Q: What chemical problem does this site on a bacterial ester cyclase pose for a 92-residue minibinder?

The target sequence is: MSAEENKVAVRRFIDEVFVKGNADAVDKLVTHDFTPHSWGTMPSGAEPLKRATRRVHAGVTDVRMKIEDMIAEDEKVAVRLTAHGTHQGEFMGLPASGKAYTISETHIFHMRDGKIAGHWRDADMLGMMQQLGALPAPKGH

The starting binder is: MLVELVVRVEDAVFVAAVHTDGPFQEPYPDDDDDDALYLMLFFDKRTGEYIVMVSRGGHEPVHETFDASEITPEELAERLRRLAEDFLRATR

A model of the two together, with the target as the first chain:
């Protein structure tokens, strides 16, 4: 698959799965042995990703992601994006705060045969927890 | 510096996620995730502090802050385990 085709596949995955929370799209977009490299004890496979997708979207609404940069070479696609959401349900064990967050994220996708086979994510999770009120703001320490 | 800690307390498994300058391991609960406990460890470069947060659905989260210049990795791991144990006991 070409770098441009891989970019299209990644853009579709971000839109359908991360932004829209469409867990049913996962089977068309990732390999059966999809490997999450940044999600702790999450098992490989499409089904764990579907469950995670549903769980995130049960707790976070109004999800938006602006792709700031997208670079593809060989079997890798790297994305820098700004993510926004509103914490309206239980999320990561946190009771709903009603607060919105805006954070930066960097993602790397490993592509195989036009599908996502692996994924790395680095996100400003400290900033998110501070914006949601689960941790004190930076100057409140 | 990346600090990854996996803490097992009784029937719960905690996965520490370090959000400083290395790969982030976002917590993922196992199949009984309605009762999952989340342990997140951050390093704030501006203050030189470790920040740990423990959360569980239906409960208010707790956090502790440690001056990284005053705590060894071994001491930090023990403090994280104790915080997780206390939180698990308090949220049963």
């Amino acid at each position: 698959m070409s770098a441009e085709e891989n970019k299209v596949a990644v853009r579709r995955f971000i839109d359908e799965v991360f932004v829209k929370g469409n867990a049913d799209a996962v089977d068309k977009l990732v390999t059966h042995d999809f490997t999450p490299h940044s999600w702790g004890t999450m098992p490989s496979g499409a089904e764990p990703l579907k469950r995670a997708t549903r769980r995130v979207h049960a707790g976070v609404t109004d999800v938006r992601m602006k792709i700031e940069d997208m670079i593809a070479e060989d079997e890798k696609v790297a994305v820098r994006l700004t993510a926004h959401g509103t914490h309206q349900g239980e999320f990561m064990g946190l009771p709903a705060s009603g607060k919105a967050y805006t954070i930066s994220e960097t993602h790397i996708f490993h592509m195989r045969d036009g599908k996502i086979a692996g994924h790395w994510r680095d996100a400003d999770m400290l900033g998110m927890m501070q914006q949601l009120g689960a941790l004190p703001a930076p100057k409140g320490h | 510096m990346l600090v990854e800690l996996v803490v097992r307390v009784e029937d719960a498994v905690f996965v520490a996620a370090v959000h400083t300058d290395g790969p982030f391991q976002e917590p993922y609960p196992d199949d009984d995730d309605d009762d999952a406990l989340y342990l997140m460890l951050f390093f704030d470069k501006r203050t030189g502090e470790y920040i740990v947060m423990v959360s569980r659905g239906g409960h208010e989260p707790v956090h502790e802050t440690f001056d990284a210049s005053e705590i060894t990795p071994e001491e930090l791991a023990e403090r994280l385990r104790r915080l997780a144990e206390d939180f698990l006991r308090a949220t049963r």

A: The site mixes greasy methionines and leucines with charged side chains and glycine-containing loops. A binder has to cover nonpolar surface while leaving polar groups either paired or in water. The structures and outcomes described here are computed rather than measured, and real binding may differ.

Q: Taking each binder substitution against the incumbent, the best design so far, what does G57A do to target engagement?

A: Probably nothing, by the prediction. The binder's loop residue Gly57 grazes target Glu90 and Gly93. Alanine adds a methyl group and rests against Glu90, apparently too small a gain to matter. The starting design remains the incumbent.

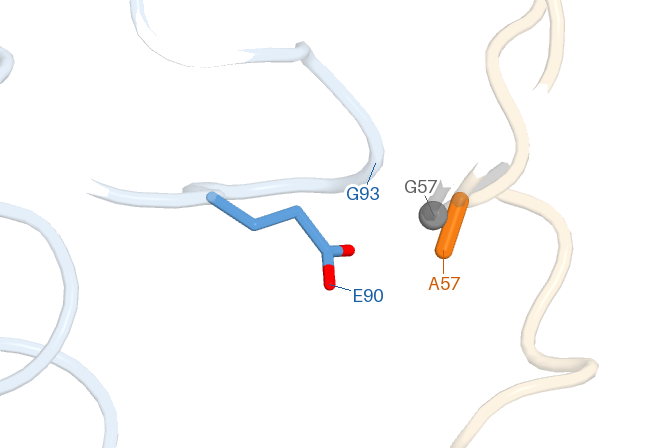
G57A beside target Glu90 and Gly93, with the old side chain gray, the new one orange and target residues blue. The close-ups each come from a single predicted structure, whose polar contacts are dashed; some don't hold up in repeat predictions, and the text doesn't count them.

Q: If the P27Y variant were made, would it lose grip on the target?

A: No, its grip is predicted to tighten, and it becomes the incumbent. In a binder loop, Pro27 lies against target Met92, whereas Tyr27 meets target Ser38 and Gly40 and hydrogen-bonds to the Gly40 backbone.

The pose also shifts. Binder Asp32 gains a salt bridge to target Arg51 and a backbone hydrogen bond to target Arg55, while binder Tyr28 leaves target Met42 and Pro43, and binder Met40 leaves Met92. Tyrosine's reach and hydrogen bonding may suit this stretch of target backbone, though the rearrangement could also contribute.

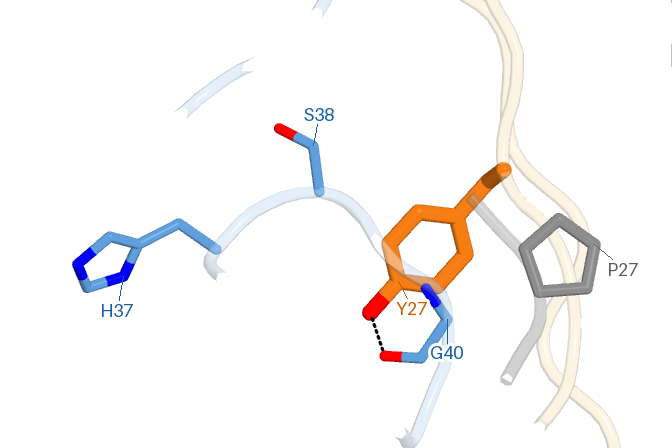
P27Y near target His37, Ser38 and Gly40, with the old binder laid onto the new pose.

Q: Is S55I tolerated without loss of affinity?

A: No, predicted affinity falls sharply, so serine stays. Ser55, on the binder's fourth strand, hydrogen-bonds to the backbone of target Met92 and touches Gly93. Isoleucine contacts target Gly93 and Leu94 but has no hydroxyl, which probably leaves that backbone group unsatisfied. New contacts from binder Asp30 to target Pro43 and binder Met40 to Met92 do not compensate.

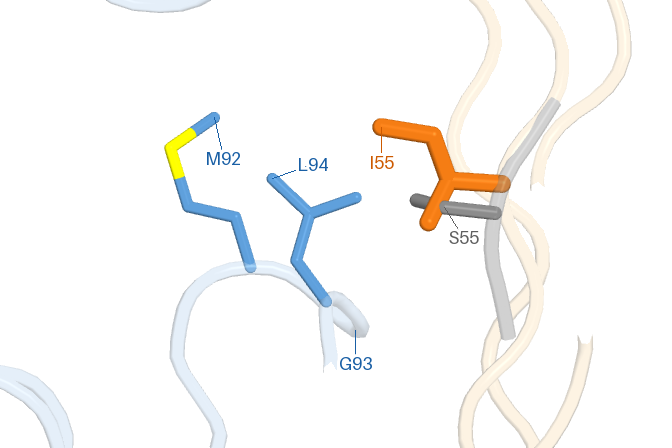
S55I with target Met92, Gly93 and Leu94.

Q: Consider Q25I. Does it raise, lower or preserve binding?

A: It preserves predicted binding, and the incumbent stands. Binder loop residue Gln25 skims target Asp122 and Ala123, while isoleucine finds no lasting partner. The pose moves, bringing binder Phe14 onto target Thr41 and binder Phe24 onto target Met92. However, binder Asp21 approaches the like-charged target Asp124, and binder Asp32 and Asp34 lose their links to target arginines. The gains and losses may cancel.

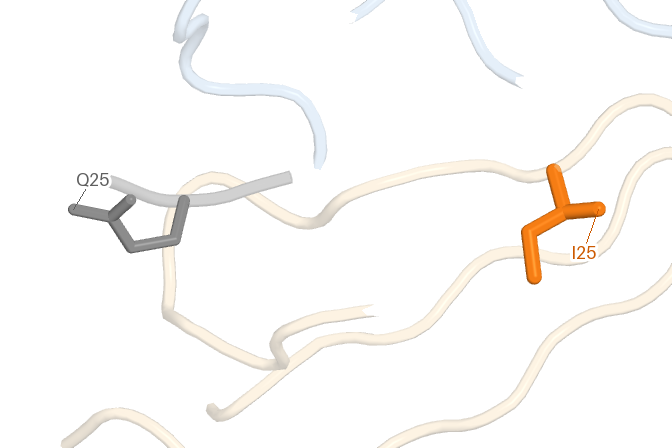
Q25I, with the old binder laid onto the new pose and no target residue close enough to draw.

Q: What consequence would E26Q have for engagement?

A: Stronger engagement is predicted, and this becomes the incumbent. Binder loop residue Glu26 lies against target Met125, whereas Gln26 only brushes target Trp39 and Gly40. The contacts alone do not explain the gain. Possibly it helps to remove a charge near nonpolar surface, where shedding water is costly.

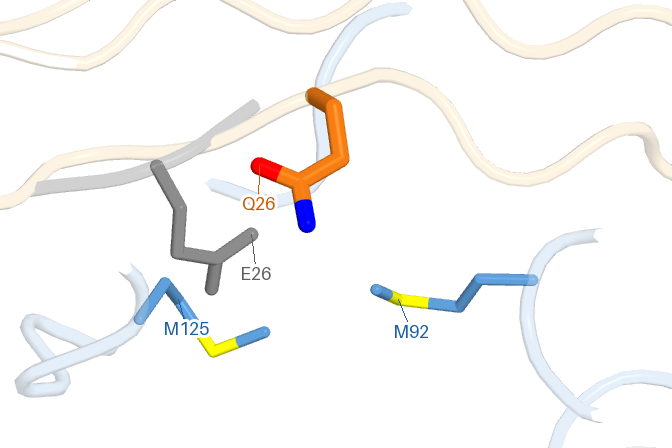
E26Q near target Met92 and Met125, with the old binder laid onto the new pose.

Q: Would a D34Y variant lose grip?

A: Yes, its modelled grip loosens, so aspartate stays. Binder loop residue Asp34 scarcely reaches target Glu90, and tyrosine makes no stable contact. A backbone hydrogen bond between binder Gly58 and target Gly93 disappears, suggesting an indirect cost.

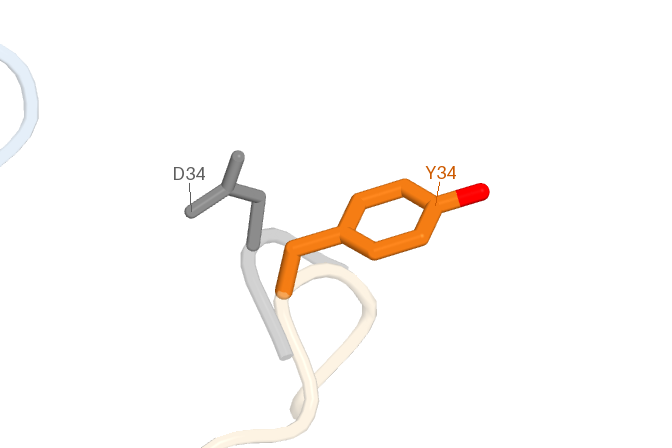
D34Y, with no target residue close enough to draw.

Q: Can the binder take Y38W without losing affinity?

A: Yes, computed affinity is about the same, leaving the incumbent in place. Tyr38, on the binder's third strand, covers target Met92 and Gly93. Tryptophan keeps only the Met92 contact, so the larger ring seems to add nothing useful.

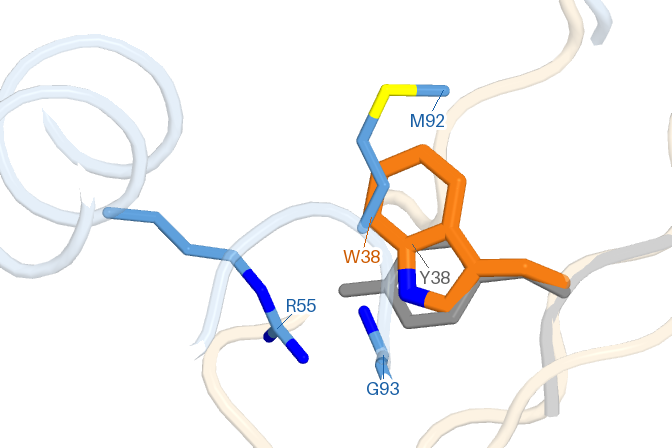
Y38W with target Arg55, Met92 and Gly93.

Q: Does D30E raise, lower or preserve binding?

A: It is expected to preserve it, and is not adopted. Binder loop residue Asp30 forms a salt bridge with target Arg51, while the longer glutamate leans on target Thr41 instead. That bridge thus appears replaceable, perhaps because water competes for both charges.

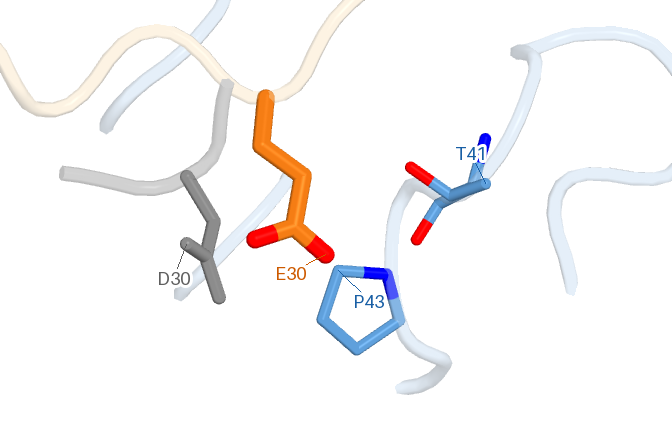
D30E near target Thr41 and Pro43, with the old binder laid onto the new pose.

Q: Predict the consequence of Y38F for engagement.

A: No real change is expected, and tyrosine stays. Phenylalanine covers target Met92 and Gly93 just as binder Tyr38 does. Together with the tryptophan trial, this suggests that the hydroxyl is dispensable and several aromatic shapes fit.

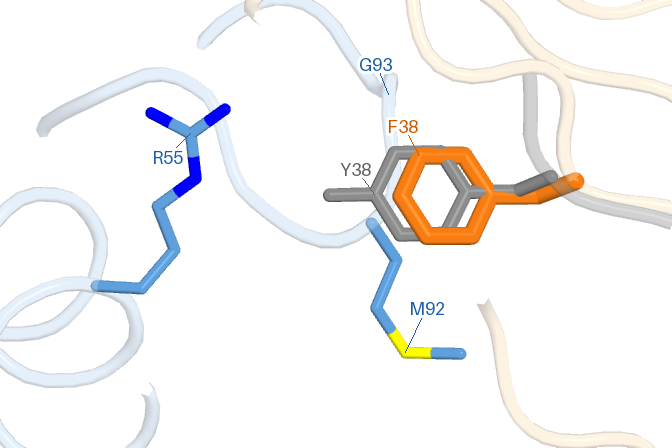
Y38F with target Arg55, Met92 and Gly93.

Q: If T47Y were made, would the grip loosen?

A: No, the predicted grip stays level, and the incumbent holds. Binder loop residue Thr47 has no consistent target partner. Tyrosine reaches target Lys139, lying against it and hydrogen-bonding to its backbone. That residue is near the chain's end, where mobility may make a new contact worth little.

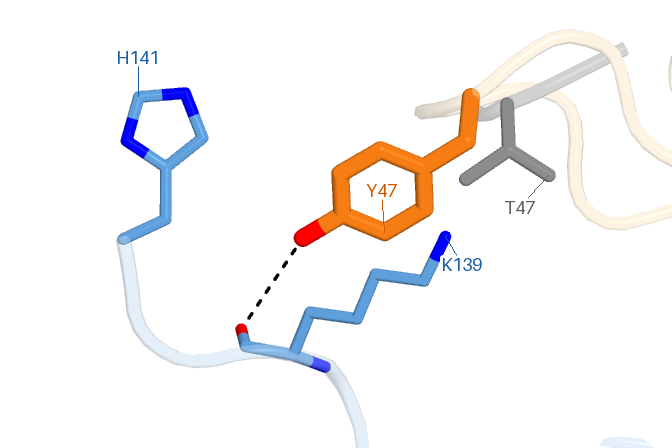
T47Y with target Lys139 and His141.

Q: Is E60F tolerated?

A: Yes, with predicted affinity essentially unchanged, so it is not carried forward. Binder loop residue Glu60 grazes target Pro95, and phenylalanine merely skirts target Pro95 and Gly133. The ring probably buries too little surface to help.

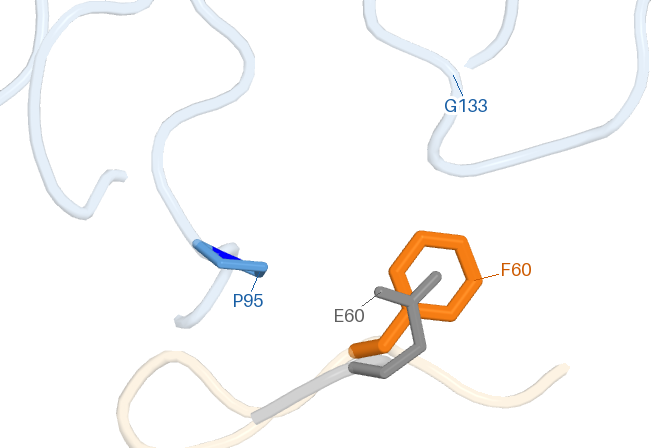
E60F with target Pro95 and Gly133.

Q: Consider F43Y. Does binding rise, fall or hold?

A: It holds in the prediction, and the incumbent stays. On the binder's third strand, both Phe43 and Tyr43 make only glancing contact with target Leu126, so the added hydroxyl seems to have nothing to engage.

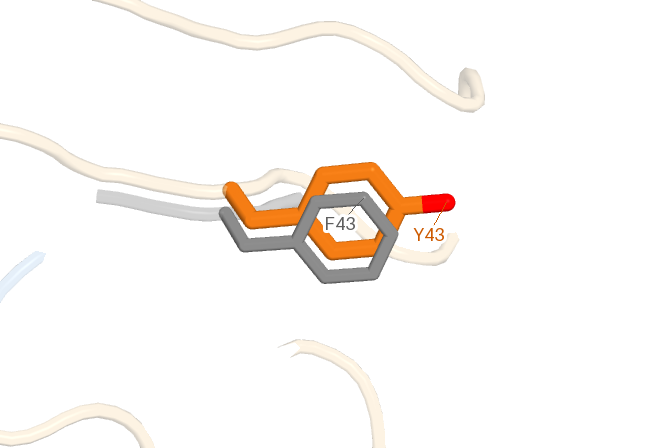
F43Y, with no target residue close enough to draw.

Q: What should I51A do to engagement?

A: The prediction is weaker engagement, so isoleucine stays. Ile51, on the binder's fourth strand, sits against target Leu135. Alanine still touches it, but the backbone hydrogen bond between binder Gly58 and target Gly93 is lost. A methyl group may be too small to keep the strand well seated.

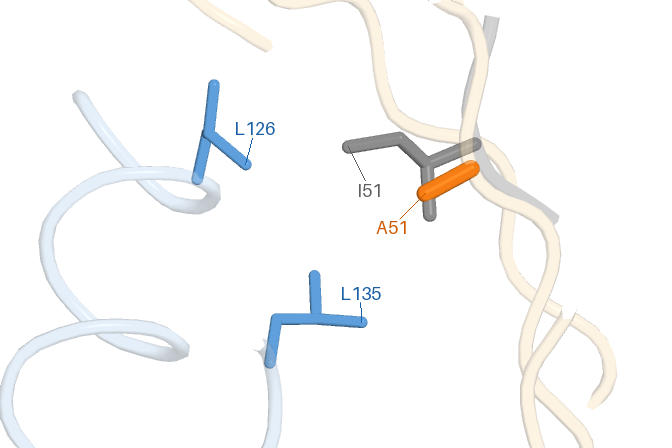
I51A with target Leu126 and Leu135.

Q: Would the F42M variant lose grip?

A: No, its computed grip is similar, and phenylalanine is retained. Phe42, on the binder's third strand, nestles among target Met125, Leu126, Met129 and Leu135, and methionine reaches them all. Binder Met40 gains contact with Met129, while binder His63 loses target Pro136. The patch seems to accept nonpolar bulk with or without a ring.

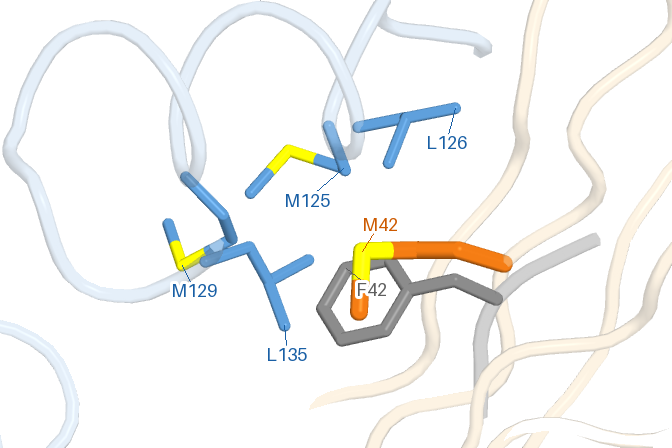
F42M with target Met125, Leu126, Met129 and Leu135.

Q: Is Y27P tolerated without loss of affinity?

A: No, a large loss is predicted, and tyrosine stays. Binder Tyr27 rests on target Gly40, whereas the restored proline has no settled contact. Binder Tyr28 regains target Met42, but binder Gly58 loses its hydrogen bond to target Gly93. The reversal suggests that tyrosine's reach, or freedom from proline's rigidity, still matters alongside binder Gln26.

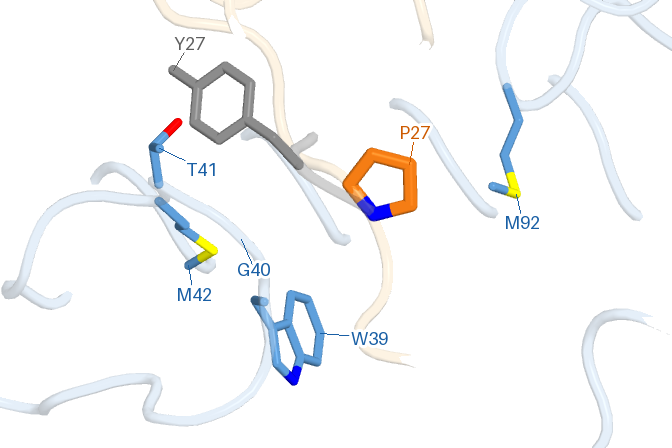
Y27P with target Trp39, Gly40, Thr41, Met42 and Met92.

Q: Does I51V raise, lower or preserve binding?

A: It preserves modelled binding, without displacing the incumbent. Like binder Ile51, valine lies against target Leu135. Given the alanine result, a branched side chain apparently supplies enough bulk even when it is one carbon smaller.

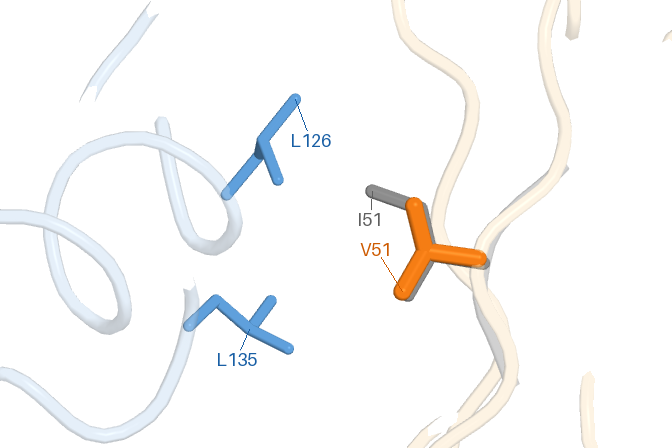
I51V with target Leu126 and Leu135.

Q: Which design is best overall?

A: The one carrying P27Y and E26Q. It is predicted to bind far better than the start, and its interface is modelled with confidence.

Its sequence is: MLVELVVRVEDAVFVAAVHTDGPFQQYYPDDDDDDALYLMLFFDKRTGEYIVMVSRGGHEPVHETFDASEITPEELAERLRRLAEDFLRATR

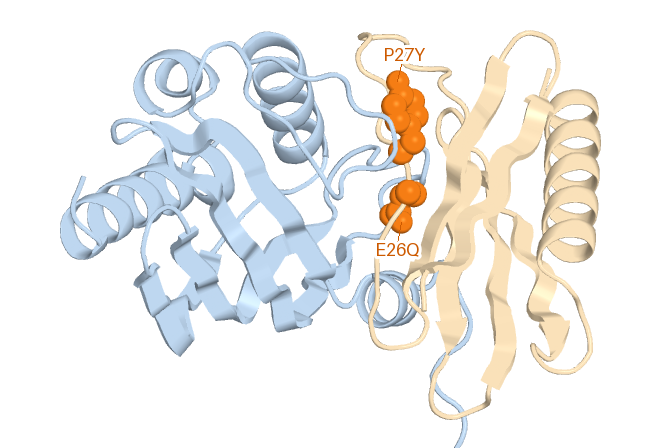
The whole final complex, with the target pale blue, the binder pale orange and side chains that differ from the start as orange spheres.

Q: What does this target want from a binder?

A: The predictions favor nonpolar strand residues over the target's methionines and leucines. Binder position 42 takes phenylalanine or methionine, position 51 isoleucine or valine, and position 38 any of the aromatics tried. Binder Met53, Pro61 and His63 extend that cover, though no trial tests them.

At the target's loops, they favor pairing with the backbone: a small hydroxyl side chain at binder position 55 for target Met92, and the binder's Gly58 backbone for target Gly93. In the binder's loop, they prefer tyrosine at 27, against target Gly40, and neutral glutamine over glutamate at 26.

Extra aromatic rings at the margins, at binder positions 47 and 60, bring no predicted benefit. The binder residues to avoid, by these predictions, are proline at 27 and isoleucine at 55 above all, followed by alanine at 51 and tyrosine at 34.